# Fitting a nanobody to a regulator of nucleoside diphosphate kinase

This site on the regulator of nucleoside diphosphate kinase from Sphingobacteriaceae poses a mixed chemical problem. Aromatic and aliphatic side chains lie beside charged residues and exposed backbone, so a binder must cover greasy surface without stranding polar groups. All structures here were modelled, and binding effects were predicted by scoring their interfaces rather than measured.

Target sequence: MKTEQLVITKKEYDLLLNHLKLSSRLSDFNKNKLHNELKTAKVVSKQDLPEDAIVIDALVTIRDVESKQEFTFHLVAPEQANMKLNKLSVLAPIGIALLGYTSGALVDWEMPNGVKKFEVVKVGQVAPEKNEVA

Starting nanobody: QVQLQESGGGLVQAGGSLRLSCAASGTIRNLFLMGWYRQAPGKERELVAGIIIFDMLYYADSVKSRFTISRDNAKNTVYLQMNSLKPEDTAVYYCAAQDSTIRPRTYWGQGTQVTVSS

Co-folded model of the target and the binder:
Amino acid sequence: MKTEQLVITKKEYDLLLNHLKLSSRLSDFNKNKLHNELKTAKVVSKQDLPEDAIVIDALVTIRDVESKQEFTFHLVAPEQANMKLNKLSVLAPIGIALLGYTSGALVDWEMPNGVKKFEVVKVGQVAPEKNEVA
Amino acid sequence: QVQLQESGGGLVQAGGSLRLSCAASGTIRNLFLMGWYRQAPGKERELVAGIIIFDMLYYADSVKSRFTISRDNAKNTVYLQMNSLKPEDTAVYYCAAQDSTIRPRTYWGQGTQVTVSS
Repeated sequence: MKTEQLVITKKEYDLLLNHLKLSSRLSDFNKNKLHNELKTAKVVSKQDLPEDAIVIDALVTIRDVESKQEFTFHLVAPEQANMKLNKLSVLAPIGIALLGYTSGALVDWEMPNGVKKFEVVKVGQVAPEKNEVA
Repeated sequence: QVQLQESGGGLVQAGGSLRLSCAASGTIRNLFLMGWYRQAPGKERELVAGIIIFDMLYYADSVKSRFTISRDNAKNTVYLQMNSLKPEDTAVYYCAAQDSTIRPRTYWGQGTQVTVSS
């Protein structure tokens, strides 16, 4: 499997590890991928994260490699999920698939409708009420 | 712009089934969510079921296992199969399409009444 090294904080590492251990819905494909990613992950402090690392509260634009359609949404803690504002829980399948990647990455993940390949086009942060990160 | 037309509502006895349809036309690209909200009298509109990006599915806890959302991409149509209906499911059901942008816009159908009698 050809994957880029995840660069994440302890918080995201623990979240992914817990998901790997406890989720009964992970496919064998996703289990193996996540296992290998966590094995080689670089755990850093928040101040040492790359600016374009996908973490909780990231604003992401991804491109479906096959269809070329782009999607922009906000990955948030589960309690902050809000479908009306395109705020998707980090525990949703796409959130789990993207956490720890940076812009330019190619990510494979098995969704309920098959294995999908995404390109991470842009990662940023959305500021509250002043166009700054919340 | 997305145009949405619902059909399939009606009156049904408790325990029964209905299938709602929502035909979409216009610019149908880069949608974050397409699905169904409902609004009972005196209550706020709530998301019931949705197909979100990459065909991931969402269901409200109150309808999980009883409702099934599906899509026919050839017809640009989304369906809500509602089984084991309860009087609490009585509401106007709205098809919704929400774009995938930083400040999302939601497009609404006109709504279809579902009434479940005891």

Numbering runs sequentially along each chain, without an antibody scheme. Initially, the nanobody's CDR1 and CDR2 loops supplied mostly hydrophobic packing, while CDR3 made hydrogen bonds around target Thr72 and Asn86. Each replacement was made on the current lead, the best design so far.

## Trial 1

Y58M, in CDR2, was inferior by the score to the starting design. Both tyrosine and methionine packed against target Met83. A flat, rigid ring may support that flexible side chain better than another methionine can, and Tyr58 stayed.

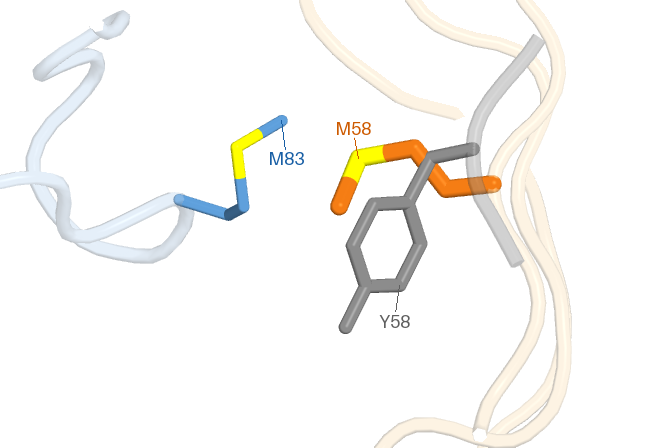
Y58M beside target Met83, with the old side chain gray, the new one orange and target residues blue. These views use one predicted model apiece and draw its polar contacts as dashes; the text follows the consensus of the predictions, so the two can differ.

## Trial 2

Q98R, in CDR3, was expected to help and became the current lead. Like glutamine, arginine hydrogen-bonded to target Asn86 and the Lys84 backbone. It gave up a bond to the Met83 backbone but added packing on Asn86. Elsewhere, binder Leu47 reached target Lys84 and binder Phe54 reached target Phe73, while the binder's Thr101, Ile102 and Pro104 lost contacts. Arginine's reach and multiple hydrogen-bond donors may suit this target loop.

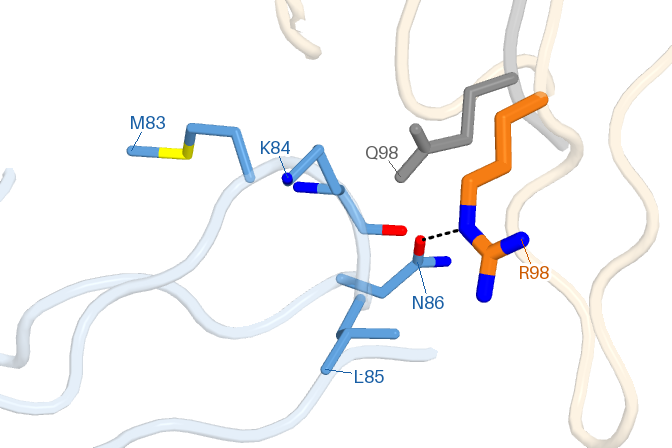
Q98R with target Met83, Lys84, Leu85 and Asn86.

## Trial 3

With I102E, also in CDR3, the design was superior by the score. Isoleucine had only grazed target Thr72, whereas glutamate formed a salt bridge with target Lys122. Giving an underused position a charge partner probably explained the gain, and Glu102 was carried forward.

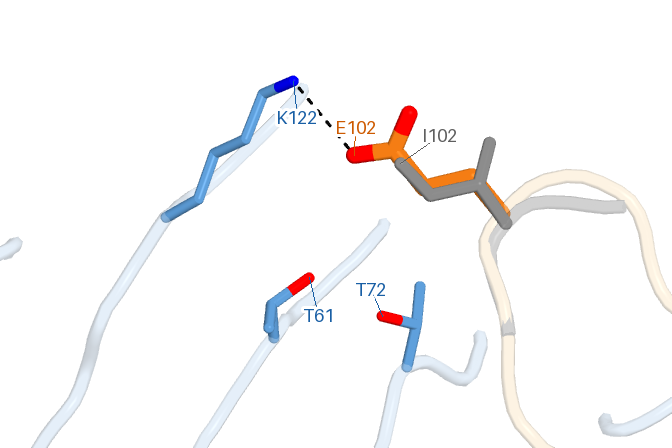
I102E with target Thr61, Thr72 and Lys122.

## Trial 4

P104L was expected to hurt greatly and was dropped. Proline in CDR3 had rested against target Asn86; with leucine, the complex could not be modelled reliably. Proline restricts the backbone, so it may have held the loop in shape.

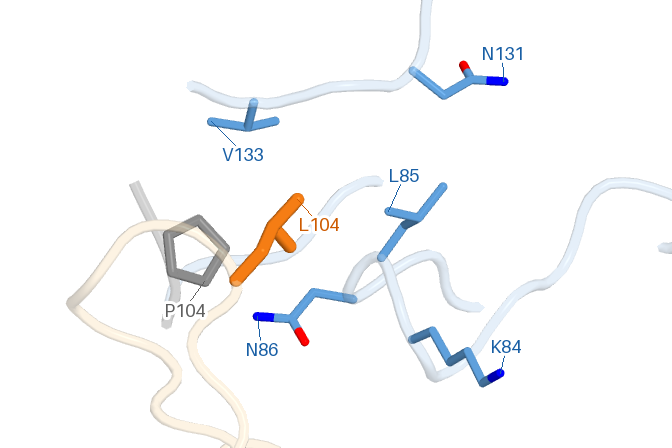
P104L near target Lys84, Leu85 and Asn86.

## Trial 5

I53L, in CDR2, left the score essentially unchanged. Leucine kept the packing on target Phe71 and Phe73 but lost Leu88, while binder Met56 gained target Pro93. The two isomers seemed to cover the aromatic pair equally well, and the current lead retained Ile53.

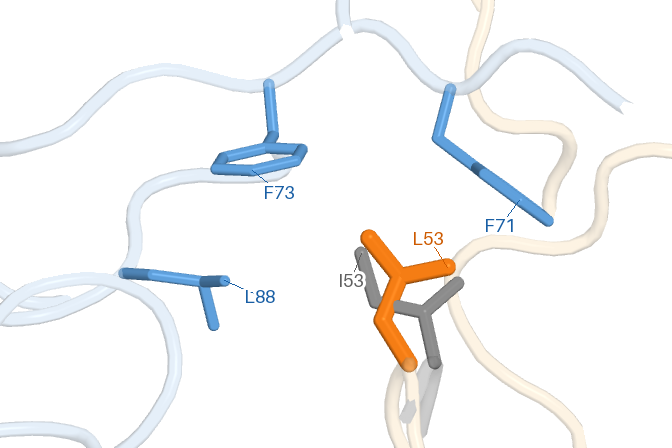
I53L with target Phe71, Phe73 and Leu88.

## Trial 6

F32N, in CDR1, was far inferior by the score. Phenylalanine had spanned target Phe73, Met83, Asn86 and Leu88, and the variant had no dependable binding pose. A small polar amide probably could not fill this largely hydrophobic space, so Phe32 remained.

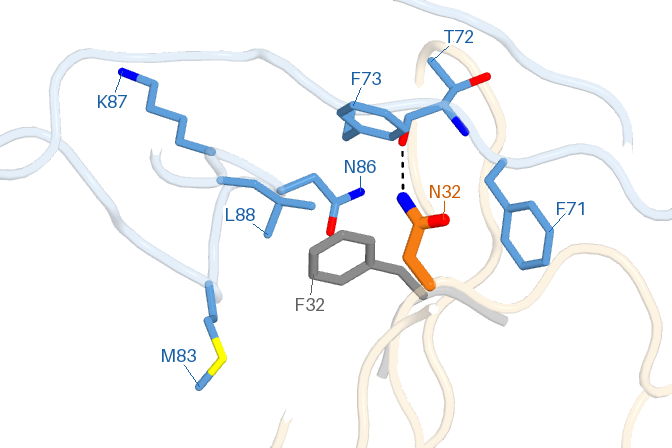
F32N among target Phe73, Met83, Asn86 and Leu88.

## Trial 7

S100N, in CDR3, was expected to hurt and was not kept. Serine had packed on target Phe71 and bonded to the Thr72 backbone, including through its own main chain. Asparagine bonded to the backbones of Glu70 and Thr72, but the main-chain pairing disappeared. That close approach to the target strand may have mattered more than a new partner.

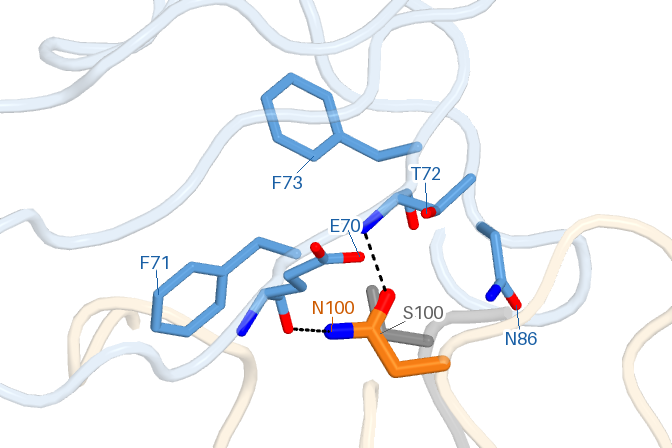
S100N beside target Glu70, Phe71 and Thr72.

## Trial 8

F54Y, in CDR2, proved superior by the score and became the current lead. The ring still packed on target Phe71, Ile94, Met111 and Phe118, exchanged Ile62 and Phe73 for Asp64 and Lys116, and now hydrogen-bonded to Asp64. The hydroxyl plausibly suited the polar rim of this hydrophobic patch. Binder Asn30, Asp55 and Met56 also gained contacts with target Gln69, Asn113 and Pro93, respectively, though binder Ile53 lost target Leu88.

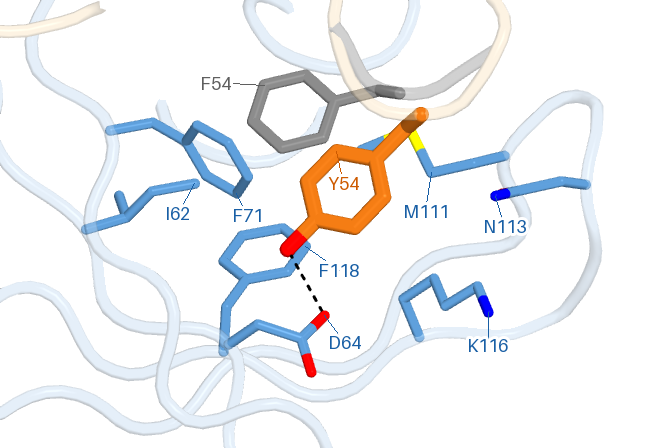
F54Y with target Ile62, Asp64, Phe71, Met111, Lys116 and Phe118.

## Trial 9

Next door, D55I was expected to hurt badly. Aspartate had lain against target Asn113, whereas isoleucine packed on Met111. Binder Tyr54 lost target Met111 and Ile94, and framework Tyr37 lost target Lys84. The new hydrophobic group may have displaced its more useful aromatic neighbour, and Asp55 was retained.

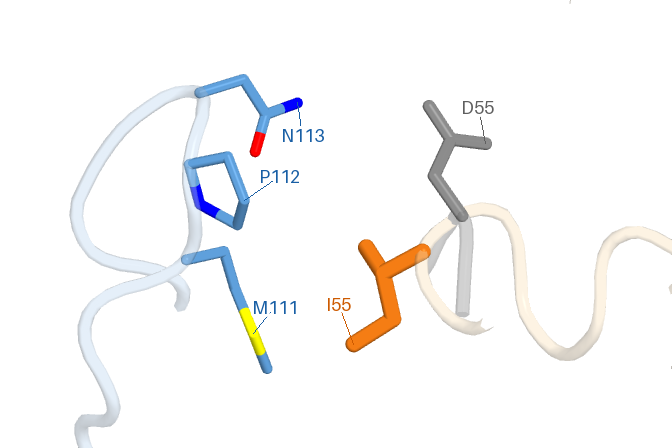
D55I with target Met111, Pro112 and Asn113.

## Trial 10

F32T was far inferior to the current lead by the score. As with asparagine, no reliable pose emerged to replace phenylalanine's packing between target Phe73 and Met83. Both results suggested that this CDR1 position needed a large hydrophobic surface.

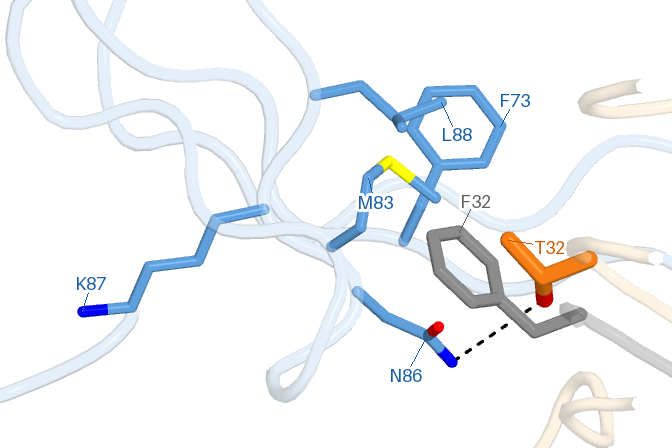
F32T among target Phe73, Met83, Asn86 and Leu88.

## Trial 11

The score rated T106E, in CDR3, inferior, so threonine stayed. It had made no consistent target contact, and glutamate merely brushed target Lys84. Unlike binder Glu102, the new charge formed no salt bridge, although the contacts did not explain the decline itself.

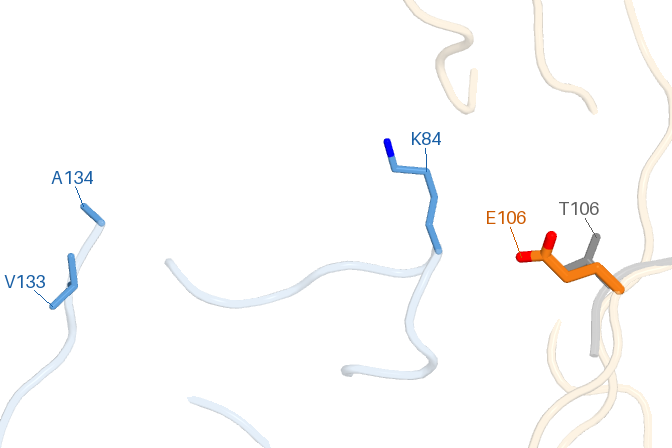
T106E near target Lys84, Val133 and Ala134.

## Trial 12

S100R was expected to hurt severely and was discarded. Serine had fitted closely against target Phe71 and Thr72, but arginine yielded no trustworthy pose. Together with the milder setback from asparagine, this suggested little room beside the strand.

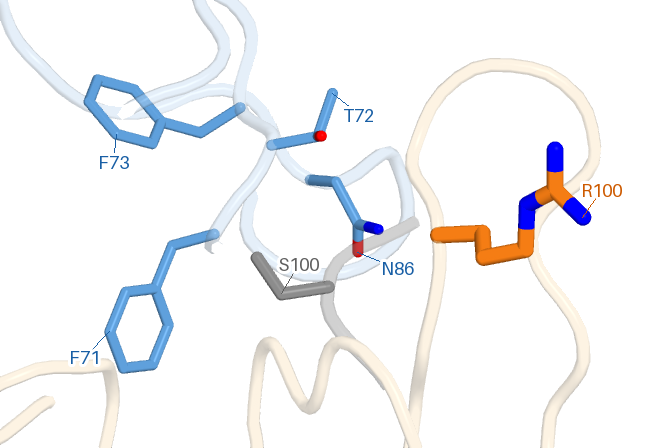
S100R near target Phe71, Thr72, Phe73 and Asn86.

## Trial 13

L33F, in CDR1, came out far inferior by the score and was set aside. Leucine had only skimmed target Met83. Phenylalanine made no lasting target contact, and framework Leu47 lost target Lys84. These small changes hardly explained so large a drop; the ring may have disturbed the nanobody's own packing.

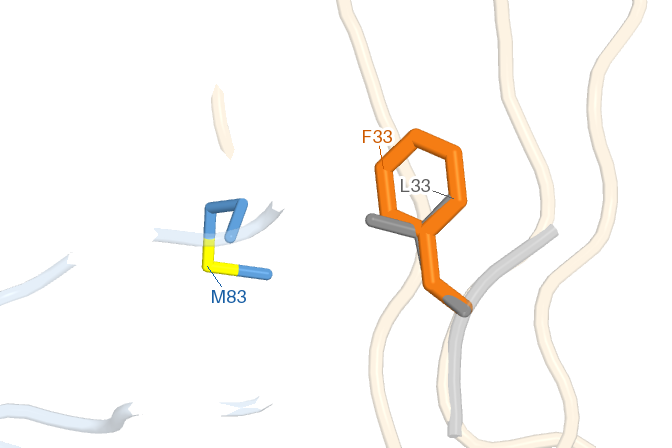
L33F beside target Met83.

## Trial 14

A large penalty was expected from I52R, in CDR2, and Ile52 stayed. Arginine kept isoleucine's contact with target Met83 and added Leu88, while binder Glu102 gained target Leu59. However, binder Phe32 lost Met83, and framework Tyr37 and Leu47 both lost target Lys84. A long, charged side chain probably disrupted this hydrophobic cluster.

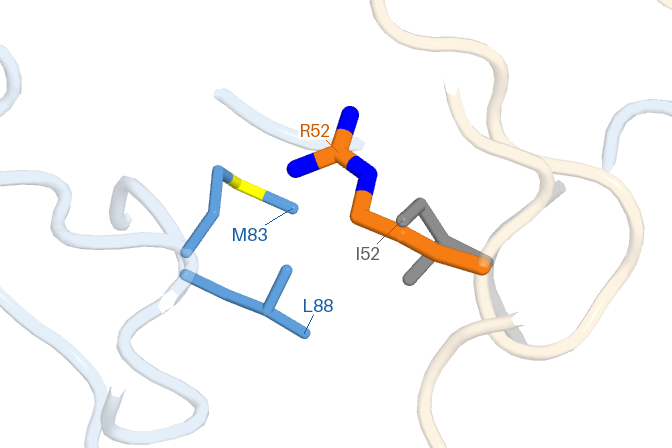
I52R with target Met83 and Leu88.

## Trial 15

R98H was far inferior by the score and was not adopted. Histidine still packed on target Lys84 but lost arginine's hydrogen bonds to that residue's backbone and to Asn86. The binder's Asn30, Tyr37 and Leu47 also lost contacts, though its Ile52 gained one. Since glutamine had made both bonds too, the shorter, stiffer histidine probably could not position its donors.

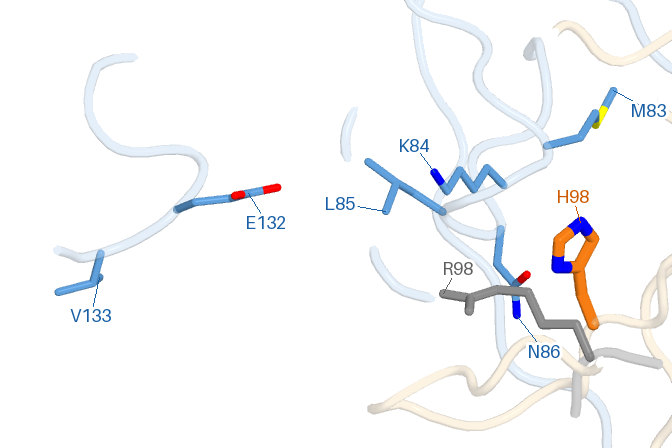
R98H with target Met83, Lys84, Leu85 and Asn86.

## Trial 16

I53F was expected to hurt. Phenylalanine kept target Phe71 and Phe73 and added Leu88, but binder Tyr54 lost packing on target Asp64 and Ile94, and binder Asp55 shifted from target Asn113 to Pro112. Where leucine had been tolerated, a bulkier ring apparently unsettled CDR2, so Ile53 remained.

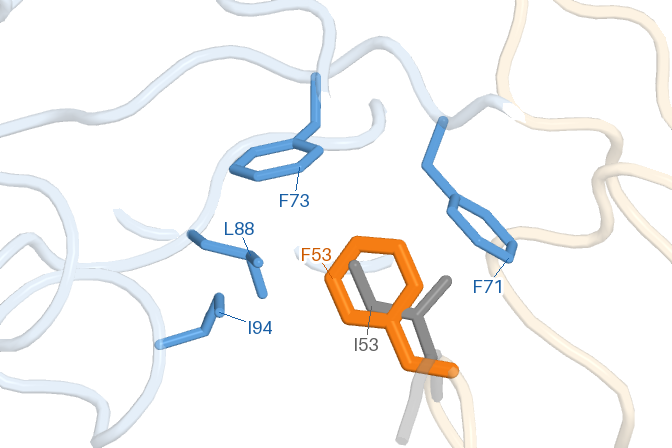
I53F with target Phe71, Phe73, Leu88 and Ile94.

## The resulting design

The best design carried F54Y/Q98R/I102E. It was far superior to the start by the score, and its interface was predicted with confidence.

Final nanobody: QVQLQESGGGLVQAGGSLRLSCAASGTIRNLFLMGWYRQAPGKERELVAGIIIYDMLYYADSVKSRFTISRDNAKNTVYLQMNSLKPEDTAVYYCAARDSTERPRTYWGQGTQVTVSS

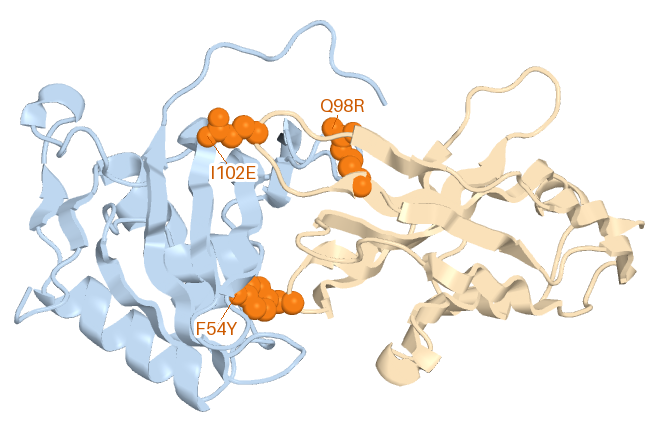
The whole final complex, with the target pale blue, the binder pale orange and side chains differing from the start as orange spheres.

## What this target wants

The predictions favored a hydrophobic centre. On the binder, that meant a large ring at 32 between target Phe73 and Met83, Ile52 and Tyr58 against Met83, and isoleucine or leucine at 53 against Phe71 and Phe73.

Around it, they favored polar groups with specific partners: binder Tyr54 for target Asp64, Arg98 for Asn86 and the Lys84 backbone, a compact Ser100 for the Thr72 backbone, and Glu102 for Lys122. The binder's Leu33, Asp55 and Pro104 were worth preserving despite their modest contacts.

The predictions disfavored small polar residues at binder position 32, added bulk at 33, 53 or 100, arginine at 52, isoleucine at 55, histidine at 98 and an unpaired glutamate at 106. Reaching a new target residue tended not to help when neighbouring side chains lost their hold.